Designing a minibinder against an RHS repeat protein

The target is an RHS repeat protein from Enterobacteriaceae, and the sequence used here may be a single domain of it.

Target sequence: DLTGKLTQSEDEGLITLWHYDASDRITHRTVNGDPAEQWQYDEHGWLTTLSHTSEGHRVSVHYGYDDKGRLTGERQTVENPETGNCCG

The binder is a helical miniprotein of 70 residues.

Starting binder sequence: NISLREASRMVAQMMSISSLEDYEREFNEAMRLIRDFKRRMKREGDRENAALAQTFMMMLRLKRKRLENQ

Predicted structure:
């Protein structure tokens, strides 16, 4: 709070908590104790993965970088416990 | 008018900037775009994406602070 680093908020009865690593980078957010998002970083401190839940499915976005730290691509993966239902 | 995927990509690009000068040049526009996305999500009743947008804005401010302290 006084450090300028938000750790908690309340919105319509839901309590959000932000969690940080030793380098003050956010690592995950929870809502009433349930996982909402997770962030992963590489040794440079560059964001490599953002994971969140969408419509009951865990979705992860993966980021790639060149040697200079320029974003070269992104890839989304979805954890789906159901078999491959036809999407058409 | 940006999507969630575009917002998250922009945040990822900002996280890899190593110069405060370069970061500050991009900071205001990035904040504006994410704030507009947050407002749209709130208007549409999408609480999860509004909260995620708020988290993105906080990440940008914390990164700025880290660059200021290097």
């Amino acid at each position: 709070d006084l450090t300028g680093k938000l750790t908690q908020s309340e919105d319509e009865g839901l309590i959000t908590l932000w969690h940080y690593d030793a380098s003050d980078r956010i690592t995950h957010r929870t809502v009433n104790g349930d996982p909402a998002e997770q962030w992963q970083y590489d040794e440079h401190g560059w964001l490599t993965t953002l994971s969140h839940t969408s419509e009951g499915h865990r979705v992860s976005v993966h980021y790639g970088y060149d040697d200079k730290g320029r974003l070269t691509g992104e890839r989304q993966t979805v954890e789906n416990p159901e078999t491959g239902n036809c999407c058409g | 008018n940006i999507s969630l995927r575009e917002a998250s990509r922009m945040v990822a690009q900002m996280m890899s900037i190593s110069s405060l000068e370069d970061y500050e040049r991009e900071f205001n526009e990035a904040m504006r775009l994410i704030r507009d996305f947050k407002r749209r999500m709130k208007r549409e009743g999408d609480r999860e994406n509004a909260a995620l947008a708020q988290t993105f804005m906080m990440m940008l401010r914390l990164k700025r602070k880290r660059l200021e302290n290097q």

The site spans the target's strands and adjoining loops. It includes aromatic residues such as Trp18, Trp39, Tyr63 and Tyr65, the aliphatic Ile26, Leu50 and Leu71, and the acidic Glu37 and Glu74. The binder meets it with helices 1 and 3. All structures and binding effects described here are computed, and none has been measured.

Every mutation is made in the binder. Each mutant is built from and compared with the reference, the best design up to that point, which at first is the starting sequence.

Could K65R, in helix 3, cost the binder some of its grip on the target?

Result: No, the predicted grip stays about as before. The binder's Lys65 hydrogen-bonds to the backbone of the target's Thr3, whereas arginine keeps the positive charge but finds no lasting partner. That bond appears to be worth little, and the reference keeps its lysine.

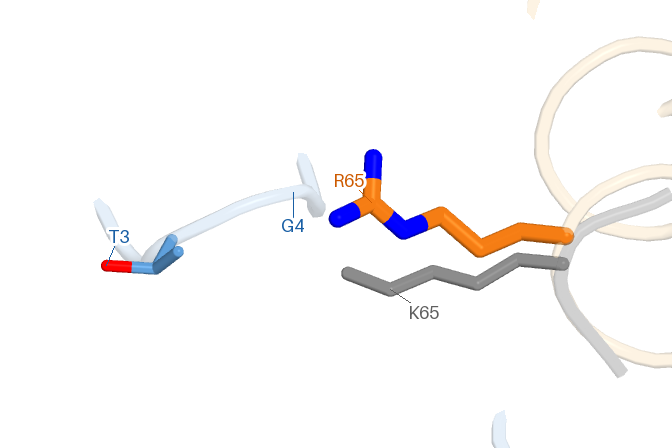
K65R beside the target's Thr3 and Gly4, with the old side chain in gray, the new one in orange and target residues in blue. Throughout, dashed lines are the polar contacts of just the one model drawn; the discussion ignores those that don't recur across predictions.

How is the thermodynamic favourability of binding affected by R9N, in helix 1?

Result: It is predicted to be essentially unaffected. The binder's Arg9 lies against the target's Leu71 and Glu74 and forms a salt bridge with the latter. Asparagine touches both but, being neutral, gives up the bridge. The binder's Gln13 gains hydrogen bonds to the target backbone at Gly69 and Leu71, which may compensate, while backbone hydrogen bonds involving its Ser8 and Lys65 disappear. The reference stands.

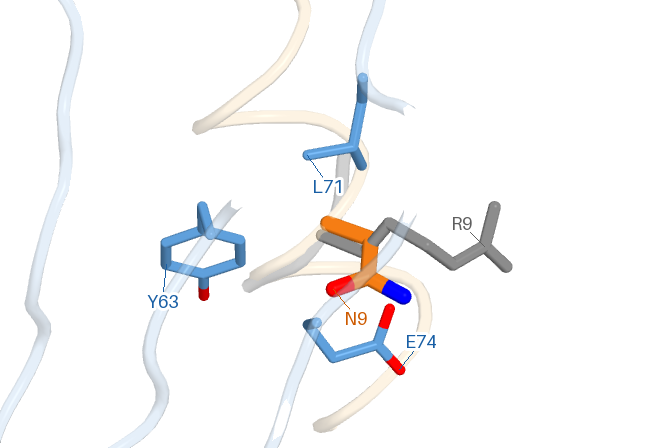
R9N with the target's Tyr63, Leu71 and Glu74.

Does R9M disrupt the binder's association with the target?

Result: No, the modelled association is about the same. Methionine also rests against the target's Leu71 and Glu74 without a salt bridge. Since two uncharged replacements are tolerated, that bridge seems dispensable, perhaps because water competes strongly for charges at a protein's surface. Arg9 stays in the reference.

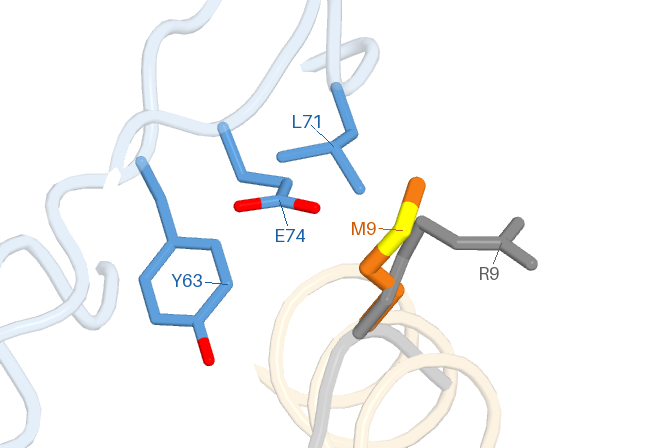
R9M with the target's Tyr63, Leu71 and Glu74.

Does L52I, in helix 3, improve binding, or is it a liability?

Result: It improves predicted binding. The binder's Leu52 contacts the target's Glu37 and Trp39, while isoleucine contacts Glu37 and His52. Further along the helix, the binder's Thr55 now nestles against the target's Trp18, and its Met58 and Leu62 against Ile26. A side chain of equal size but different shape may let the whole helix seat more closely, outweighing the loss of backbone hydrogen bonds involving the binder's Ser8 and Lys65. This mutant becomes the reference.

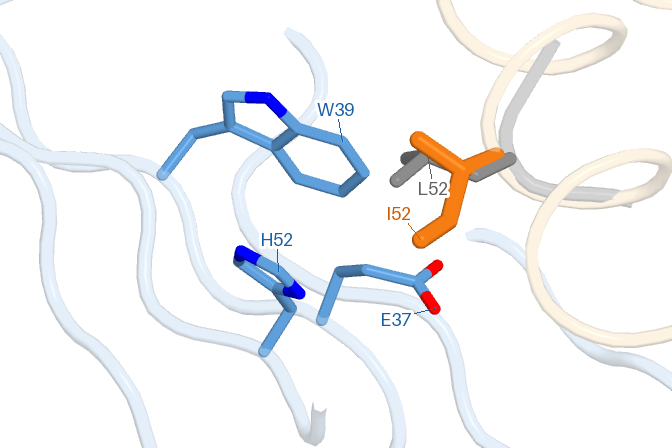
L52I with the target's Glu37, Trp39 and His52.

What is the net effect on binding when the reference is altered to give the S16A mutant, in helix 1?

Result: No net effect is predicted. The binder's Ser16 sits against the target's Trp46, Tyr65 and Gly69 and hydrogen-bonds to the Gly69 backbone. Alanine keeps these neighbours without the bond, so the hydroxyl appears optional. The reference is unchanged.

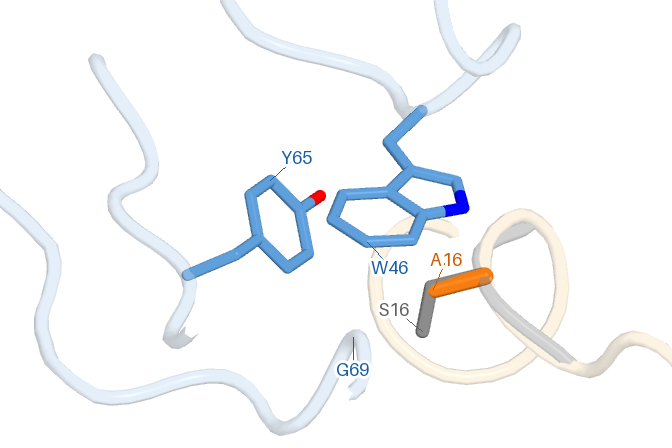
S16A with the target's Trp46, Tyr65 and Gly69.

Could S8I, in helix 1, loosen the binder's hold on the target?

Result: Yes, the predicted hold loosens greatly. The binder's Ser8 hydrogen-bonds to the target's Tyr63, and isoleucine replaces that bond with nonpolar contact to Leu50 and Tyr63. The binder's Arg5 and Arg9 pick up new interactions, but its Met15 parts from the target's Leu47 and its Thr55 stops nestling against Trp18. A bulky, branched side chain here probably crowds the interface and disturbs both helices. The mutation is dropped.

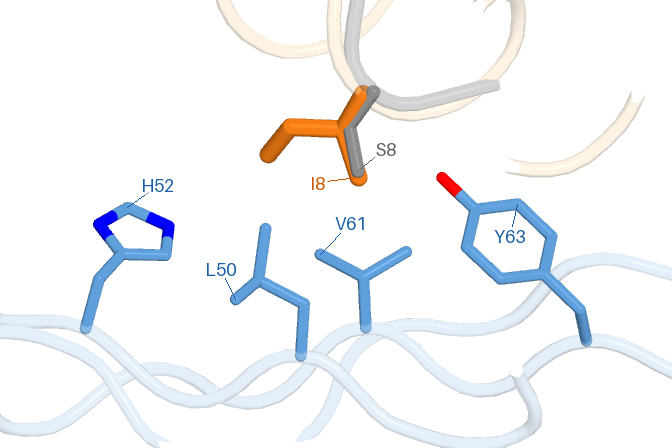
S8I with the target's Leu50, His52, Val61 and Tyr63.

How does S16I affect the thermodynamic favourability of binding?

Result: The computed favourability hardly moves. Like alanine, isoleucine touches the target's Trp46, Tyr65 and Gly69 without the backbone hydrogen bond. Contact with the target's Leu47 passes from the binder's Met15 to its Ala12. There seems to be room for a moderate nonpolar side chain but no reward for it, so Ser16 stays.

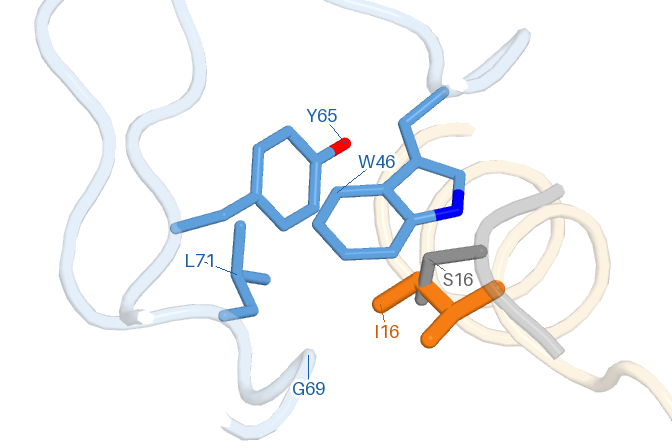
S16I with the target's Trp46, Tyr65, Gly69 and Leu71.

Is the binder's association with the target disrupted by I52T?

Result: No, association is expected to be much the same. Threonine loses isoleucine's contact with the target's His52 but stays against Glu37 and hydrogen-bonds to it. The binder's Ala12 also gains interactions with the target's Leu47 and Tyr65. Polar bonding may make up for the smaller nonpolar surface. The reference retains Ile52.

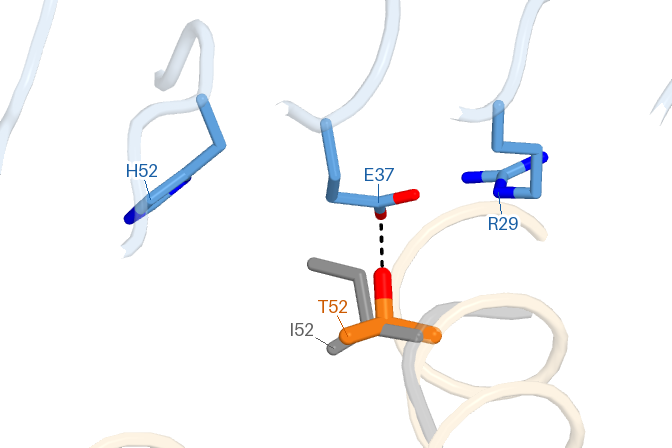
I52T with the target's Arg29, Glu37 and His52.

Is I52F an improvement to binding or a liability?

Result: It is a predicted liability. Phenylalanine keeps the target's Glu37 and His52 as neighbours and also reaches Leu50, but the binder's Leu62 loses contact with the target's Ile26. The large, rigid ring may prop helix 3 away from the surface, so a local gain could cost fit further along. The mutation is not kept.

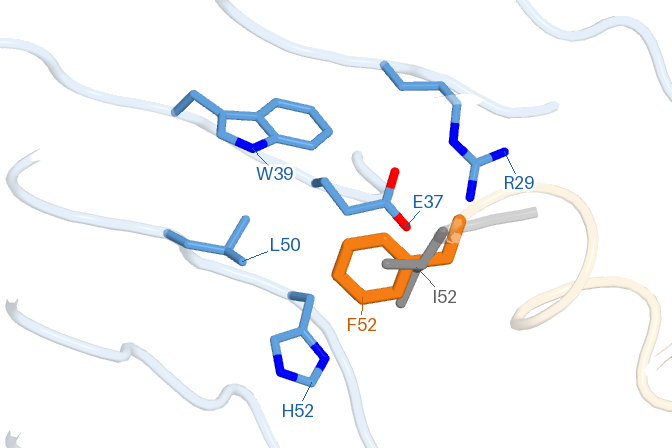
I52F with the target's Arg29, Glu37, Trp39, Leu50 and His52.

What is the net effect on binding of introducing K65L into the reference?

Result: There is no appreciable predicted effect. In this reference the binder's Lys65 only grazes the target's Gly4, and leucine does likewise. Together with the arginine mutant, this suggests a peripheral position where charge matters little. The reference stands.

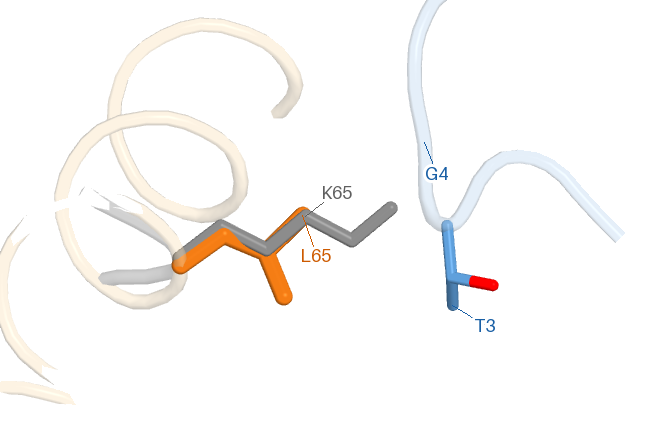
K65L with the target's Thr3 and Gly4.

Could F56M, in helix 3, cost the binder some of its grip?

Result: No, the predicted grip tightens. The binder's Phe56 rests on the target's Leu50, whereas methionine lies against Trp39. The binder's Ile52 now reaches Trp39 too, its Leu4 meets the target's His52, and its Ala12 forms a backbone hydrogen bond with Tyr65, although its Arg9 packs less against Glu74. Methionine is flexible and pairs well with aromatic rings, which may let both helices settle better. This mutant, carrying L52I and F56M, becomes the reference.

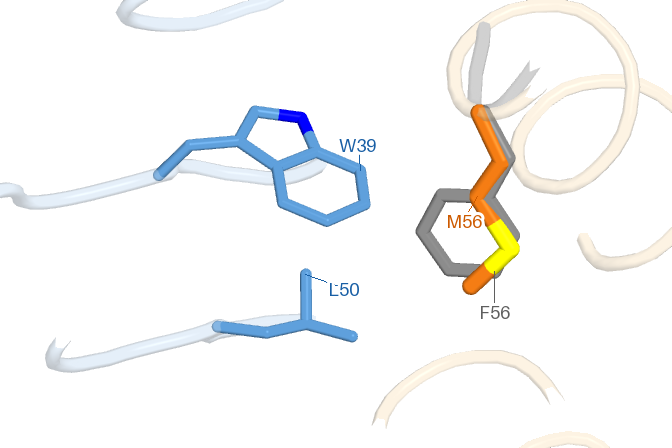
F56M with the target's Trp39 and Leu50.

How does the thermodynamic favourability of binding respond to S8A?

Result: It is predicted to stay about level. Alanine gives up serine's hydrogen bond to the target's Tyr63 and only brushes Leu47, Leu50 and Tyr63. Losing the bond thus costs little, which points to bulk as the likely trouble with isoleucine here. Ser8 remains in the reference.

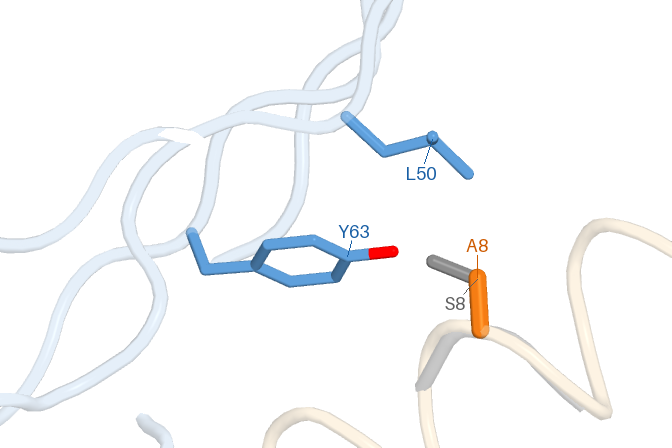
S8A with the target's Leu50 and Tyr63.

Does I52M disrupt association with the target?

Result: No, the modelled association is essentially unaffected. Methionine keeps isoleucine's contacts with the target's Glu37 and His52 but not Trp39, and the binder's Leu4 loses touch with His52. An unbranched chain can apparently serve here, perhaps by bending where phenylalanine cannot, so branching alone does not explain isoleucine's advantage over leucine. Ile52 is retained.

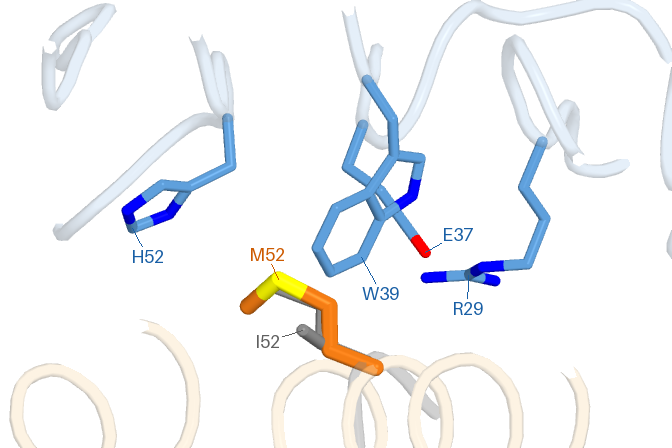
I52M with the target's Arg29, Glu37, Trp39 and His52.

Does S16R improve binding, or is it a liability?

Result: It is predicted to be a severe liability. Arginine preserves serine's contacts with the target's Trp46, Tyr65 and Gly69, including the hydrogen bond, so these do not explain the drop. Elsewhere the binder's Met59 gains the target's Tyr41, but its Ala12 loses the backbone bond with Tyr65 and its Met15 leaves Leu47. Since alanine and isoleucine are tolerated, arginine's length or charge may unsettle helix 1 beside these aromatic rings. The mutation is dropped.

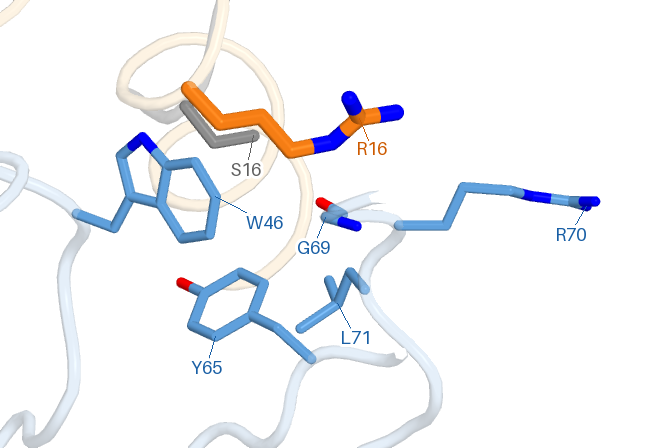
S16R with the target's Trp46, Tyr65, Gly69, Arg70 and Leu71.

What net effect on binding follows from Q13W, in helix 1?

Result: Little or none is predicted. The binder's Gln13 leans on the target's Leu71, which the larger tryptophan merely skims. Small shifts go both ways: the binder's Arg9 and Met59 gain the target's Tyr63 and Tyr41 respectively, while its Ser16 packs less against Gly69. The ring seems to find no pocket to fill, and the reference is unchanged.

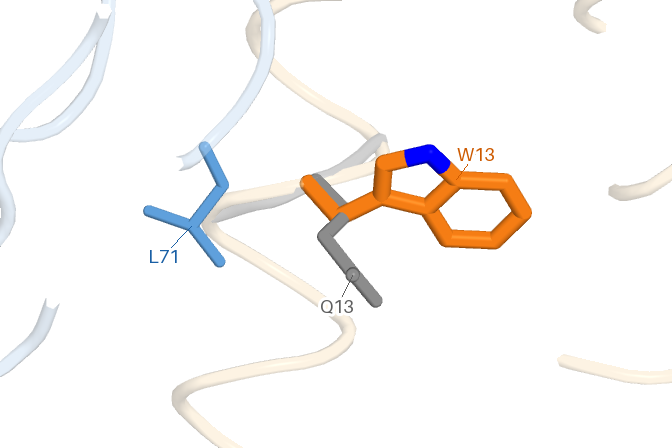
Q13W with the target's Leu71.

Could R5Y, in helix 1, weaken the binder's grip on the target?

Result: No, the computed grip holds about steady. The binder's Arg5 lies along the target's Glu74 and forms a salt bridge with it. Tyrosine instead contacts the target's His52 and Val61 and hydrogen-bonds to His52, while the binder's Arg9 moves closer against Glu74. The exchange appears to be an even one, so Arg5 stays.

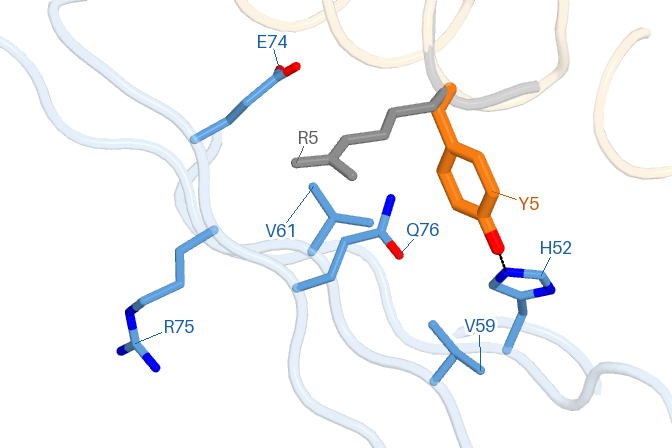
R5Y with the target's His52, Val59, Val61, Glu74, Arg75 and Gln76.

How is the thermodynamic favourability of binding affected by L62P, in helix 3?

Result: It is predicted to go down. The binder's Leu62 fits against the target's Tyr20 and Ile26, while proline makes no persistent contact. One turn along, the binder's Arg66 loses its hydrogen bond to the backbone of the target's Asp24 and moves away from the like-charged Arg25. Proline lacks the backbone NH needed for helical hydrogen bonding and probably distorts this end of the helix. The mutation is not kept.

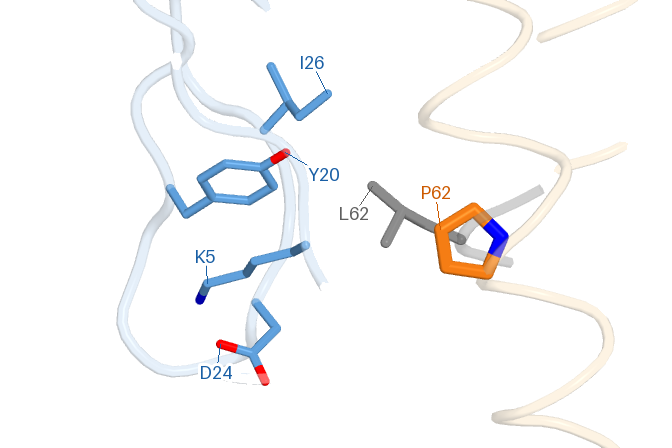
L62P with the target's Lys5, Tyr20, Asp24 and Ile26.

Does L62E disrupt the binder's association with the target?

Result: No, association is expected to remain about the same. Glutamate gives up leucine's packing and only lightly contacts the target's Lys5, Tyr20 and Asp24, and the binder's Arg47 loses its salt bridge to the target's Glu12. Glutamate suits a helix, so its tolerance suggests that proline's penalty comes mainly from the backbone. The reference keeps Leu62.

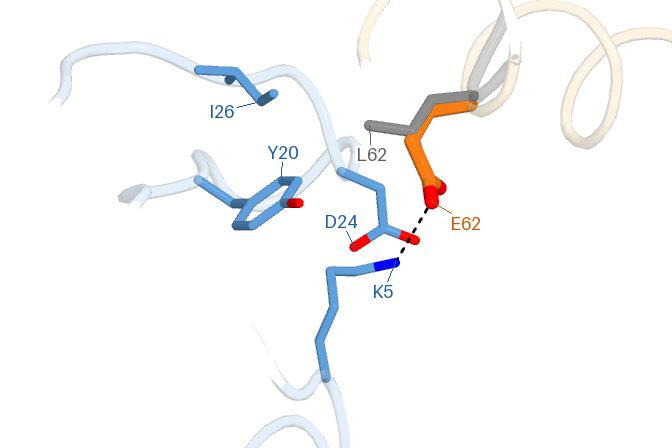
L62E with the target's Lys5, Tyr20, Asp24 and Ile26.

The best design overall carries L52I and F56M. It is predicted to bind far better than the starting design, and its interface is modelled with confidence.

Final binder sequence: NISLREASRMVAQMMSISSLEDYEREFNEAMRLIRDFKRRMKREGDRENAAIAQTMMMMLRLKRKRLENQ

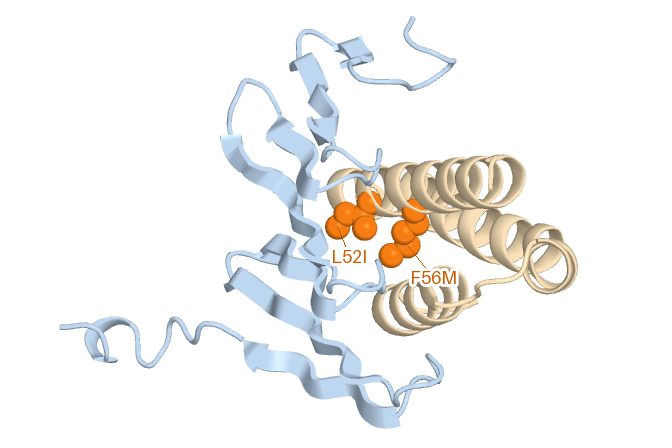
The whole final complex, with the target in pale blue, the binder in pale orange and the side chains that differ from the start as orange spheres.

The predictions favour a binder whose helix 3 lies closely across the target's Trp18, Ile26 and Trp39. Binder positions 52 and 56 are where the gains arise. At 52, isoleucine is preferred to leucine, with threonine and methionine about as good as isoleucine. At 56, flexible methionine is preferred to phenylalanine. The binder's Thr55, Met58 and Met59 complete this patch in the model, though they are never varied.

On helix 1, the predictions favour a small residue, serine or alanine, at position 8 against the target's Tyr63. Position 16, beside the target's Trp46 and Tyr65, accepts serine, alanine or isoleucine. The binder's Ala12 and Met15 add untested contacts with the target's Leu47. Binder positions 5, 9, 13 and 65 tolerate the replacements tried, and neither salt bridge to the target's Glu74 seems essential when removed singly. Position 62 appears to need an intact helix more than a nonpolar side chain.

The predictions argue most strongly against isoleucine's bulk at binder position 8 and a long, charged arginine at 16, and also against phenylalanine at 52 and proline at 62.